Reshaping a helical minibinder against a nucleotidyltransferase domain protein

The starting design was a 93-residue helical minibinder that rested its third and fourth helices against a nucleotidyltransferase domain-containing protein from Sulfuracidifex metallicus. All the structures here were predicted, and each effect comes from a computed assessment of the interface, with nothing measured.

Target sequence: MLMKEPQNNRESRLSIRQREFMDYVYELCSKYTVILFGSRGRGDFTEESDYDILVIGEGNVPMHQEEWIDVYFVELSSLDKKIEEFHPFVIDSFYEGFPLCDTLKIYDKIKVKVLERVKGFRKDKIGWIKESKK

Starting binder: NKIPEELARAVKEALKKNKNKSKKELIKILAKEVVEFIEKNKADDAQIEQGILYAAFEFFTYLRENPKFSGPTEEEKESMKELEDELYEQLNQ

The predicted pose of the binder on its target:
């Protein structure tokens, strides 16, 4: 009895999800800035982890049917307010995410704002924690 | 981890150096750059996946912004599938 079939099936499945994700994001990149965040943005993901993306722009984001892609849409005009209010998916995206495409040409500017906003905080296992003085 | 960001930068430089190449030649050059970088750095599966994503999106941006290749989105997506196929072919060697 043969011990095992070749391992190509696992690489094919991961490749299939990755290809479907990439195709979806290529379409978004025509109009939007897209940032990958969460475990896949940090690099601590598993094969079964979701793709978390922040999508920035105007209008309606194309629908998708995949449960394993989590789309967080933000209008460009609301970014400064969300940073000031410390919205986690905006802060996390710019703090630890990776810009897949920056169609609006905003990434570097907004990242500077986020890095200023998190001064005095540290990220813990439960989220962002304000550092105590003294 | 810097490996995916360094790979994306290397891809951008390779595209800059090879402006006169055909799209099919660029795909082979980029796939070779990615695979060699992955092997040189002994990237694990997660770093490989991130590196492929980052390199692919750098090439996609290049295709959209370069007048020589600025076609309909479907042509760009077809070129990305060709890059992906070439990457997997070389990674299986």
């Amino acid at each position: 009895m043969l011990m095992k079939e070749p391992q190509n099936n696992r690489e094919s499945r991961l490749s299939i999800r990755q290809r479907e994700f990439m195709d979806y994001v290529y379409e978004l990149c025509s109009k939007y800035t897209v940032i990958l965040f969460g475990s896949r943005g940090r690099g601590d993901f598993t094969e079964e982890s979701d793709y978390d993306i922040l999508v920035i722009g105007e209008g309606n984001v194309p629908m998708h049917q995949e449960e394993w892609i989590d789309v967080y849409f933000v209008e460009l005009s609301s970014l400064d307010k969300k940073i000031e209010e410390f919205h986690p998916f905006v802060i996390d995206s710019f703090y630890e995410g990776f810009p897949l495409c920056d169609t609006l040409k905003i990434y570097d500017k907004i990242k500077v704002k986020v890095l200023e906003r998190v001064k005095g905080f540290r990220k813990d296992k439960i989220g962002w924690i304000k550092e105590s003085k003294k | 981890n810097k490996i995916p960001e360094e790979l994306a930068r290397a891809v951008k430089e390779a595209l800059k150096k090879n402006k006169n190449k055909s799209k099919k030649e660029l795909i082979k050059i980029l796939a070779k750059e990615v695979v060699e970088f992955i092997e040189k750095n002994k990237a694990d599966d997660a770093q490989i996946e991130q590196g492929i994503l980052y390199a692919a999106f750098e090439f996609f941006t290049y295709l959209r912004e370069n007048p020589k290749f600025s076609g309909p989105t479907e042509e760009e997506k077809e070129s990305m599938k060709e890059l992906e196929d070439e990457l997997y072919e070389q990674l299986n060697q």

From the binder's third helix, L53, Y54, F57 and F60 covered a largely hydrophobic target surface that included F21, M22, V25, Y26, F98 and L100. Toward one end of that helix, binder E49 and Q50 made polar contacts around target R40, and toward the other, binder E65 paired with target K105. The fourth helix added salt bridges to target R19 and E27. Each mutant was compared with the parent, meaning the best design up to that point.

The first change was E49→Q. The glutamate had formed a salt bridge with target R40, hydrogen-bonded to Y51 and lain against L14, Q18 and F45. The modelled interaction stayed about the same, and the parent was kept. Glutamine preserved a backbone hydrogen bond to target Q18 and found another bond to S15, suggesting that the salt bridge was dispensable.

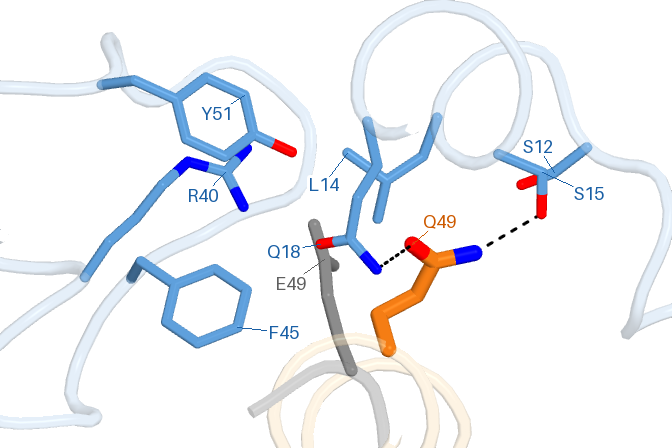
E49→Q near target S15, Q18 and R40, with the old side chain in gray, the new one in orange and target residues in blue. Each close-up shows one of several predicted models, with close polar atoms joined by dashes; only those that persist from model to model count as bonds in the text.

L53→W replaced a leucine nestled among target Q18, F21 and M22. The calculation strongly disfavored it, and it was dropped. Tryptophan reached target L36 but left Q18, while binder Q50 lost touch with target F45 and binder F60 with target Y26. The large ring probably did not fit without disturbing the helix on either side.

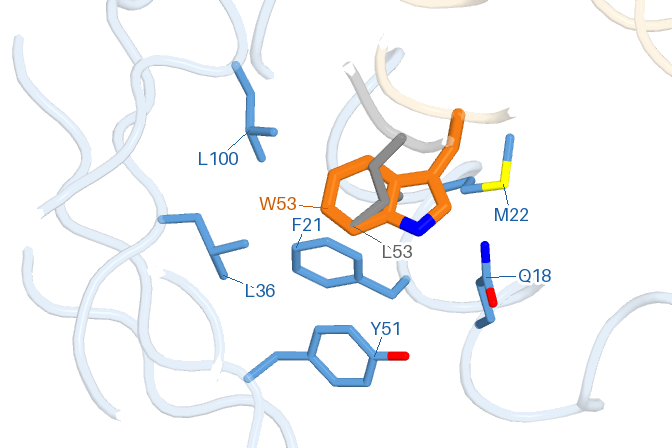
L53→W among target Q18, F21, M22 and L36.

E49→D + M80→L shortened the acid that paired with target R40 and replaced a methionine lying against target Y26. Predicted binding fell sharply, so neither change was kept. The mutant could not be placed on the target with confidence, leaving no reliable contacts to explain the loss or to assign it to either change.

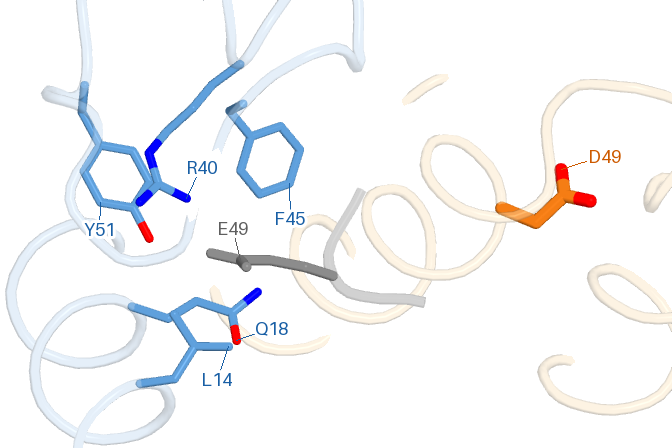
E49→D, with the mutant laid onto the parent's pose, near target Q18, R40 and Y51.

K77→Y + D85→G altered two charged residues of the fourth helix. The lysine had touched target Y26 and paired with E27, and the aspartate had paired with target R19. The calculation showed no real preference, and the parent stood. Tyrosine stayed against target Y26 and hydrogen-bonded to D23, while glycine made no lasting contact. New hydrogen bonds from binder Q50 and Y54 to target R40 may have helped offset the lost salt bridges.

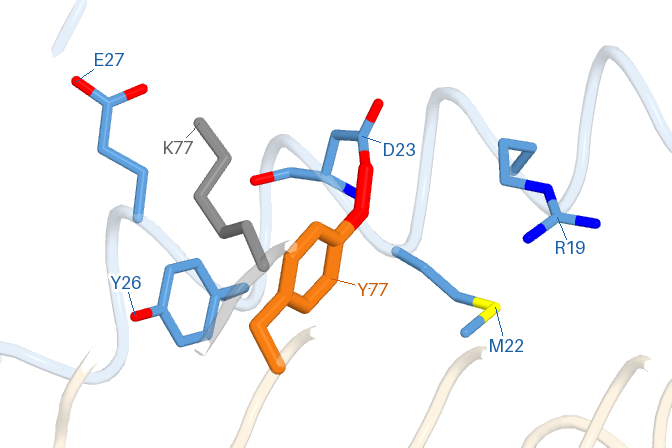
K77→Y beside target D23, Y26 and E27.

K81→R changed a fourth-helix lysine that had no consistent partner on the target. It was predicted to boost binding, and this mutant became the parent. Arginine formed a salt bridge with target D23. With the charge unchanged, the gain plausibly came from the longer reach of arginine and its flat guanidinium group, which pairs well with a carboxylate.

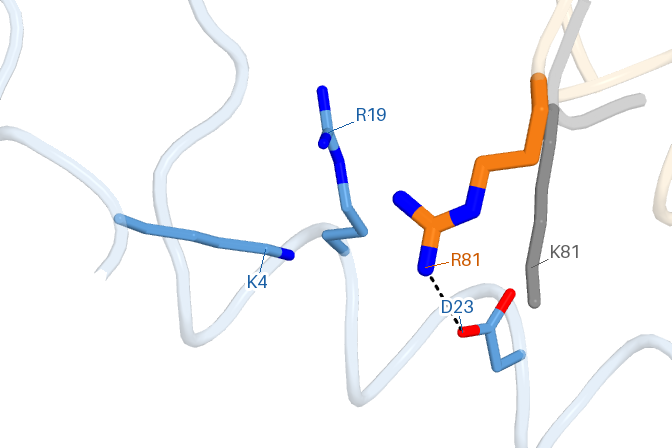
R81, from the change K81→R, near target R19 and D23.

F57→L + R81→F replaced both that arginine and the phenylalanine spanning target M22, V25, Y26 and L100. The modelled interaction got much weaker, and the pair was discarded. Leucine no longer reached target M22, and F81 leaned on target R19 in place of the salt bridge to D23. Binder K77 also lost its pairing with target E27. Either the thinner packing or the lost charge pairs could have been responsible.

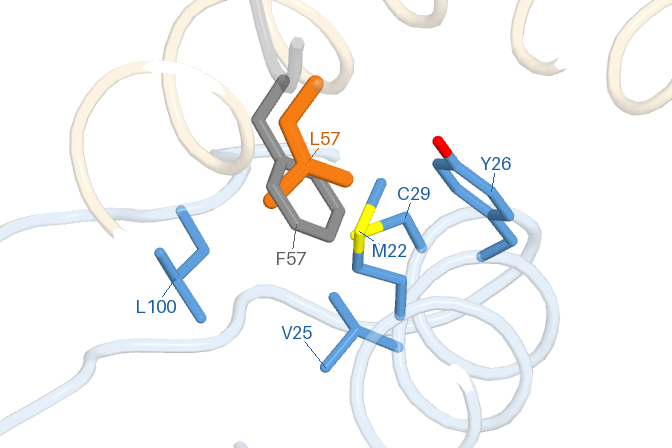
F57→L against target M22, V25, Y26 and L100.

In I48→L + L53→Y, the isoleucine had only grazed target R10, whereas the leucine sat against target Q18, F21 and M22. This mutant was heavily disfavored by the calculation and set aside. L48 had no regular contact, and Y53 turned toward target L36, Y51, F98 and L100, keeping only F21 of its former partners. Binder E49 lost its backbone bond to target Q18. As with tryptophan, a ring at position 53 seemed to rearrange its surroundings, though the change at 48 may have contributed.

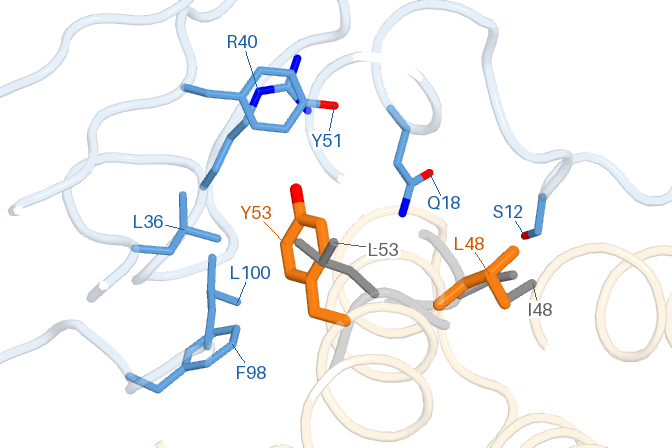
L53→Y and I48→L, with target Q18, L36, Y51, F98 and L100.

F57→V + F60→Y changed neighboring rings on the third helix. F57 had covered target M22, V25, Y26 and L100, and F60 had rested on target Y26 and C29. The pair was predicted to diminish binding greatly and went no further. Valine touched only target F98 and L100, and tyrosine only C29. Neither position now covered target Y26, a likely cost that could not be divided between the changes.

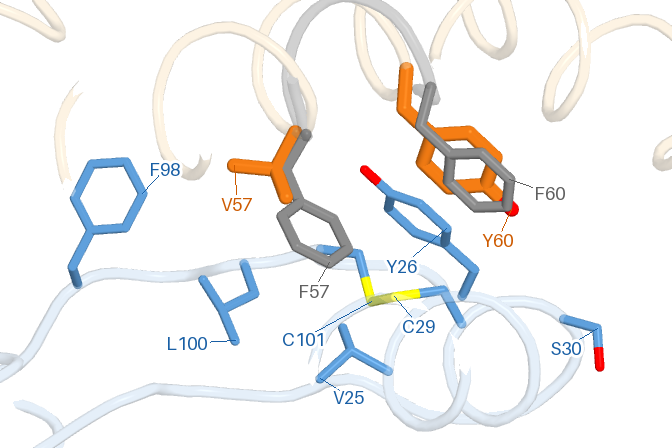
F57→V and F60→Y near target V25, Y26, C29, F98 and L100.

D45→N + F60→I combined a change at an aspartate with no settled target contact and one at the ring lying on target Y26 and C29. The computed interaction weakened markedly, and the parent remained. N45 found no partner, isoleucine kept target Y26 but lost C29, and the binder shifted on the target. A short, branched side chain may have been a poor substitute for the flat ring, although it was not tested alone.

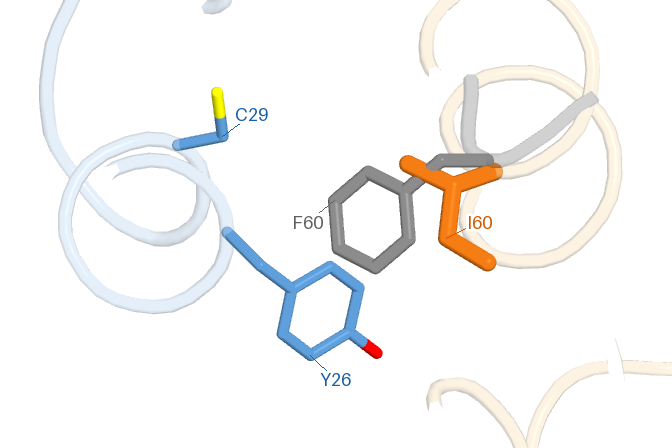
F60→I beside target Y26 and C29.

L91→Q made a polar residue of a leucine near the binder's C-terminus that did not regularly touch the target. Predicted binding was essentially unchanged, and the change was not adopted. Glutamine made no lasting contact either, as expected for a position outside the interface.

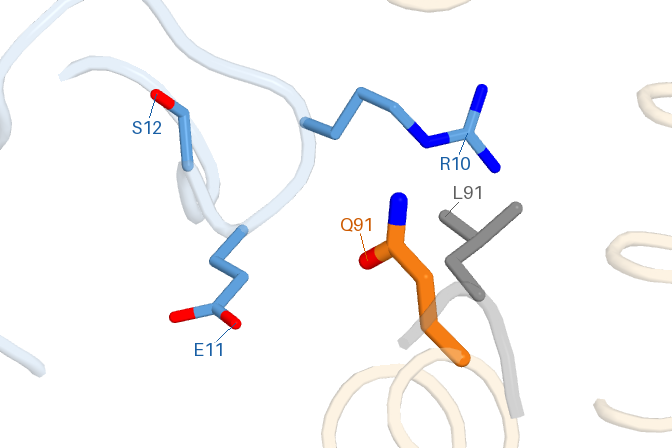
L91→Q, with target R10, E11 and S12.

Q50→L + I52→N swapped polar and nonpolar character at nearby positions. The glutamine had hydrogen-bonded to the backbone of target R40 and G41 and lain against F45, while the isoleucine had just brushed target L14. The calculation went strongly against the pair, which was dropped. The binder moved, leaving L50 without a stable partner and N52 against target F98. A leucine side chain cannot make hydrogen bonds, so an anchor was probably lost, but N52 may also have unsettled the helix.

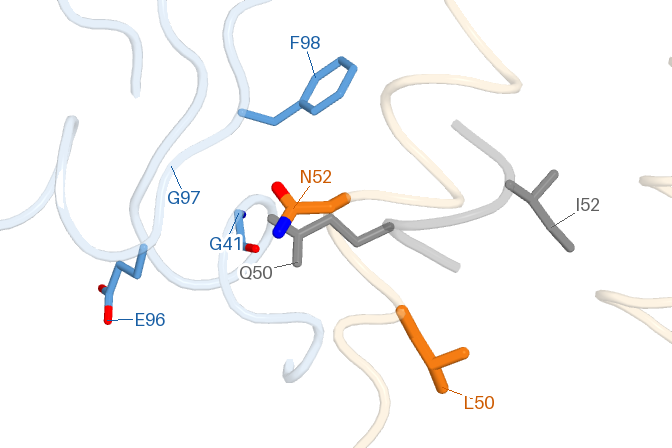
Q50→L and I52→N, with the parent laid onto the new pose, near target G41, E96, G97 and F98.

E84→Y + N92→H replaced a glutamate that touched target L14 and paired with R19, along with an asparagine in fleeting contact with target N9. The modelled interaction got weaker, so the parent was retained. Tyrosine still met target L14, and histidine had no steady partner. Losing the salt bridge to target R19 was the likelier cause, though the changes were not separated.

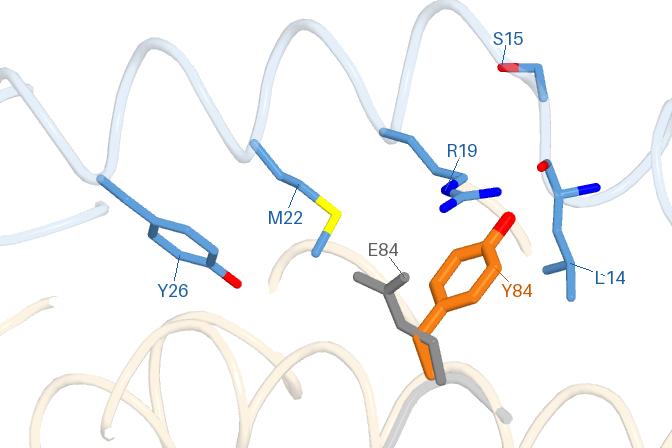
E84→Y near target L14 and R19.

E49→G removed the side chain that in this parent paired with target R40 and touched F45. It made little difference to predicted binding and was not carried forward. Glycine kept only the backbone hydrogen bond to target Q18. Together with the glutamine result, this suggested that the glutamate side chain offered little net benefit.

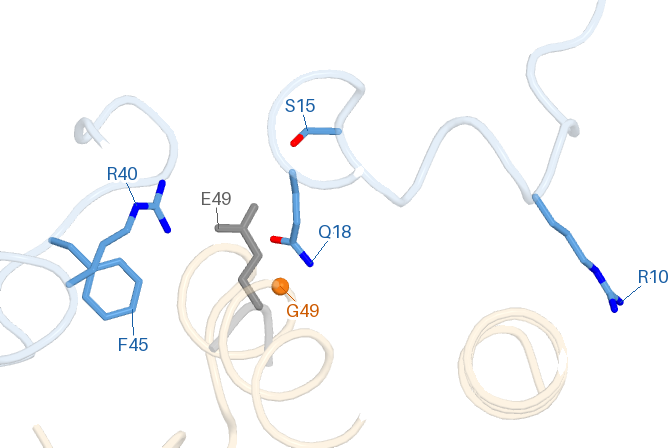
E49→G near target Q18, R40 and F45.

T61→N + Y88→F changed two residues at the margins, the threonine lightly touching target L100 and the tyrosine skimming target S12 and R13. The calculation favored this mutant, and it became the parent. Asparagine hydrogen-bonded to the backbone of target L100 and lay against C101, while phenylalanine settled onto target R13. The longer amide may have reached a backbone group that threonine could not, and the ring may have sat closer without its hydroxyl. Either or both could explain the gain.

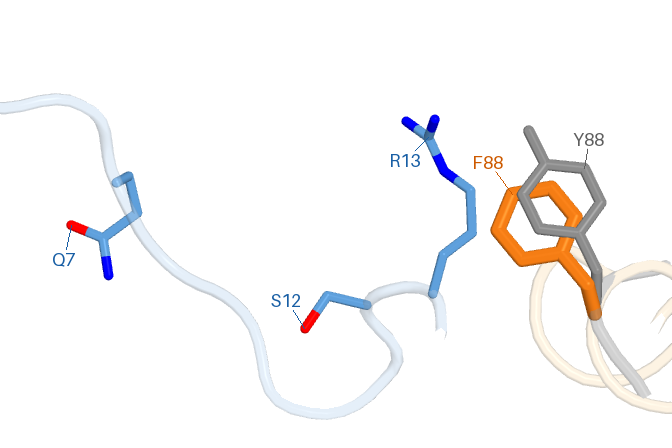
Y88→F beside target S12 and R13.

E49→A + P72→G altered the glutamate, which now touched only target Q18, and a loop proline with no persistent target contact. The modelled interaction got stronger, and both changes passed into the new parent. Alanine kept the backbone bond to target Q18, glycine stayed clear of the target, and binder A46 came against target E47. Alanine suits a helix and glycine loosens a loop, but the contacts did not clearly explain the gain.

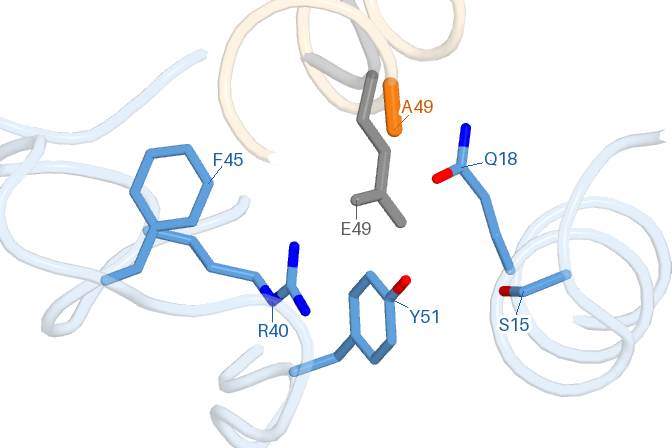
E49→A near target Q18, R40 and F45.

F57→I + E89→Q replaced the ring over target M22, V25, Y26 and L100, plus a glutamate that made no regular contact. A large drop in binding was predicted, and the parent was kept. Q89 stayed unengaged and isoleucine held only target L100. Binder F60 also lost target C29, and binder R64 lost its hydrogen bond to target T103. Like leucine and valine, isoleucine was probably too small to span this patch, though each was tested alongside another change.

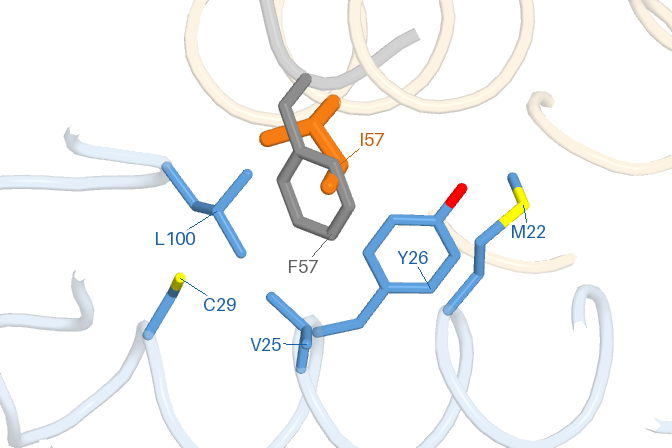
F57→I among target M22, V25, Y26 and L100.

E65→P replaced the glutamate at the end of the third helix that formed a salt bridge with target K105. This was predicted to diminish binding and was not kept. Proline had no stable target contact, and farther back along the helix, binder A46 and Q47 lost target E47 and F45. Both the missing charge pair and the tendency of proline to distort a helix could have mattered.

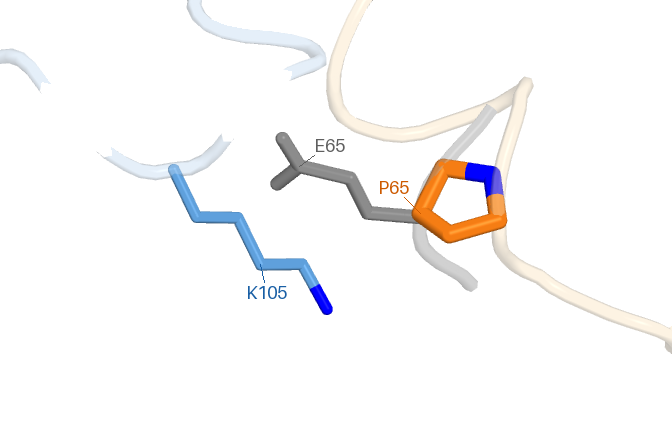
E65→P beside target K105.

The best design overall therefore carried E49→A + T61→N + P72→G + K81→R + Y88→F. Its interface was modelled with confidence, and its predicted binding was far stronger than that of the starting design.

Final binder: NKIPEELARAVKEALKKNKNKSKKELIKILAKEVVEFIEKNKADDAQIAQGILYAAFEFFNYLRENPKFSGGTEEEKESMRELEDELFEQLNQ

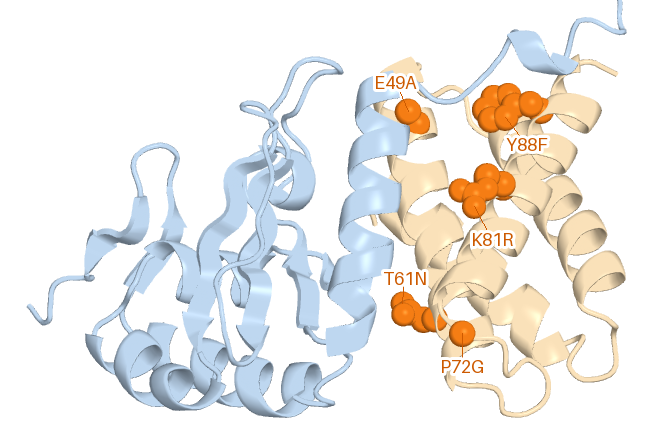
The whole final complex, with the target in pale blue, the binder in pale orange and the side chains that differ from the start as orange spheres.

For this target, the predictions favored a closely fitted hydrophobic center on the binder's third helix: leucine at 53 against target F21 and M22, phenylalanine at 57 across target M22, V25, Y26 and L100, and phenylalanine at 60 on target Y26 and C29. Mutants with a bulky ring at 53, an aliphatic residue at 57, or tyrosine or isoleucine at 60 were all strongly disfavored, although most carried a second change.

Around that center, the predictions favored polar side chains with specific partners: binder Q50 for target R40, N61 for the backbone of target L100, E65 for target K105 and E84 for target R19. They also favored keeping F88 on the target's loop from S12 to L14, and arginine at 81, although its salt bridge to target D23 was not among the final model's contacts. Position 49 needed no charge and carried alanine in the best design. The calculations argued against proline at 65 and, less certainly, against giving up the hydrogen bonds at 50 or the negative charge at 84.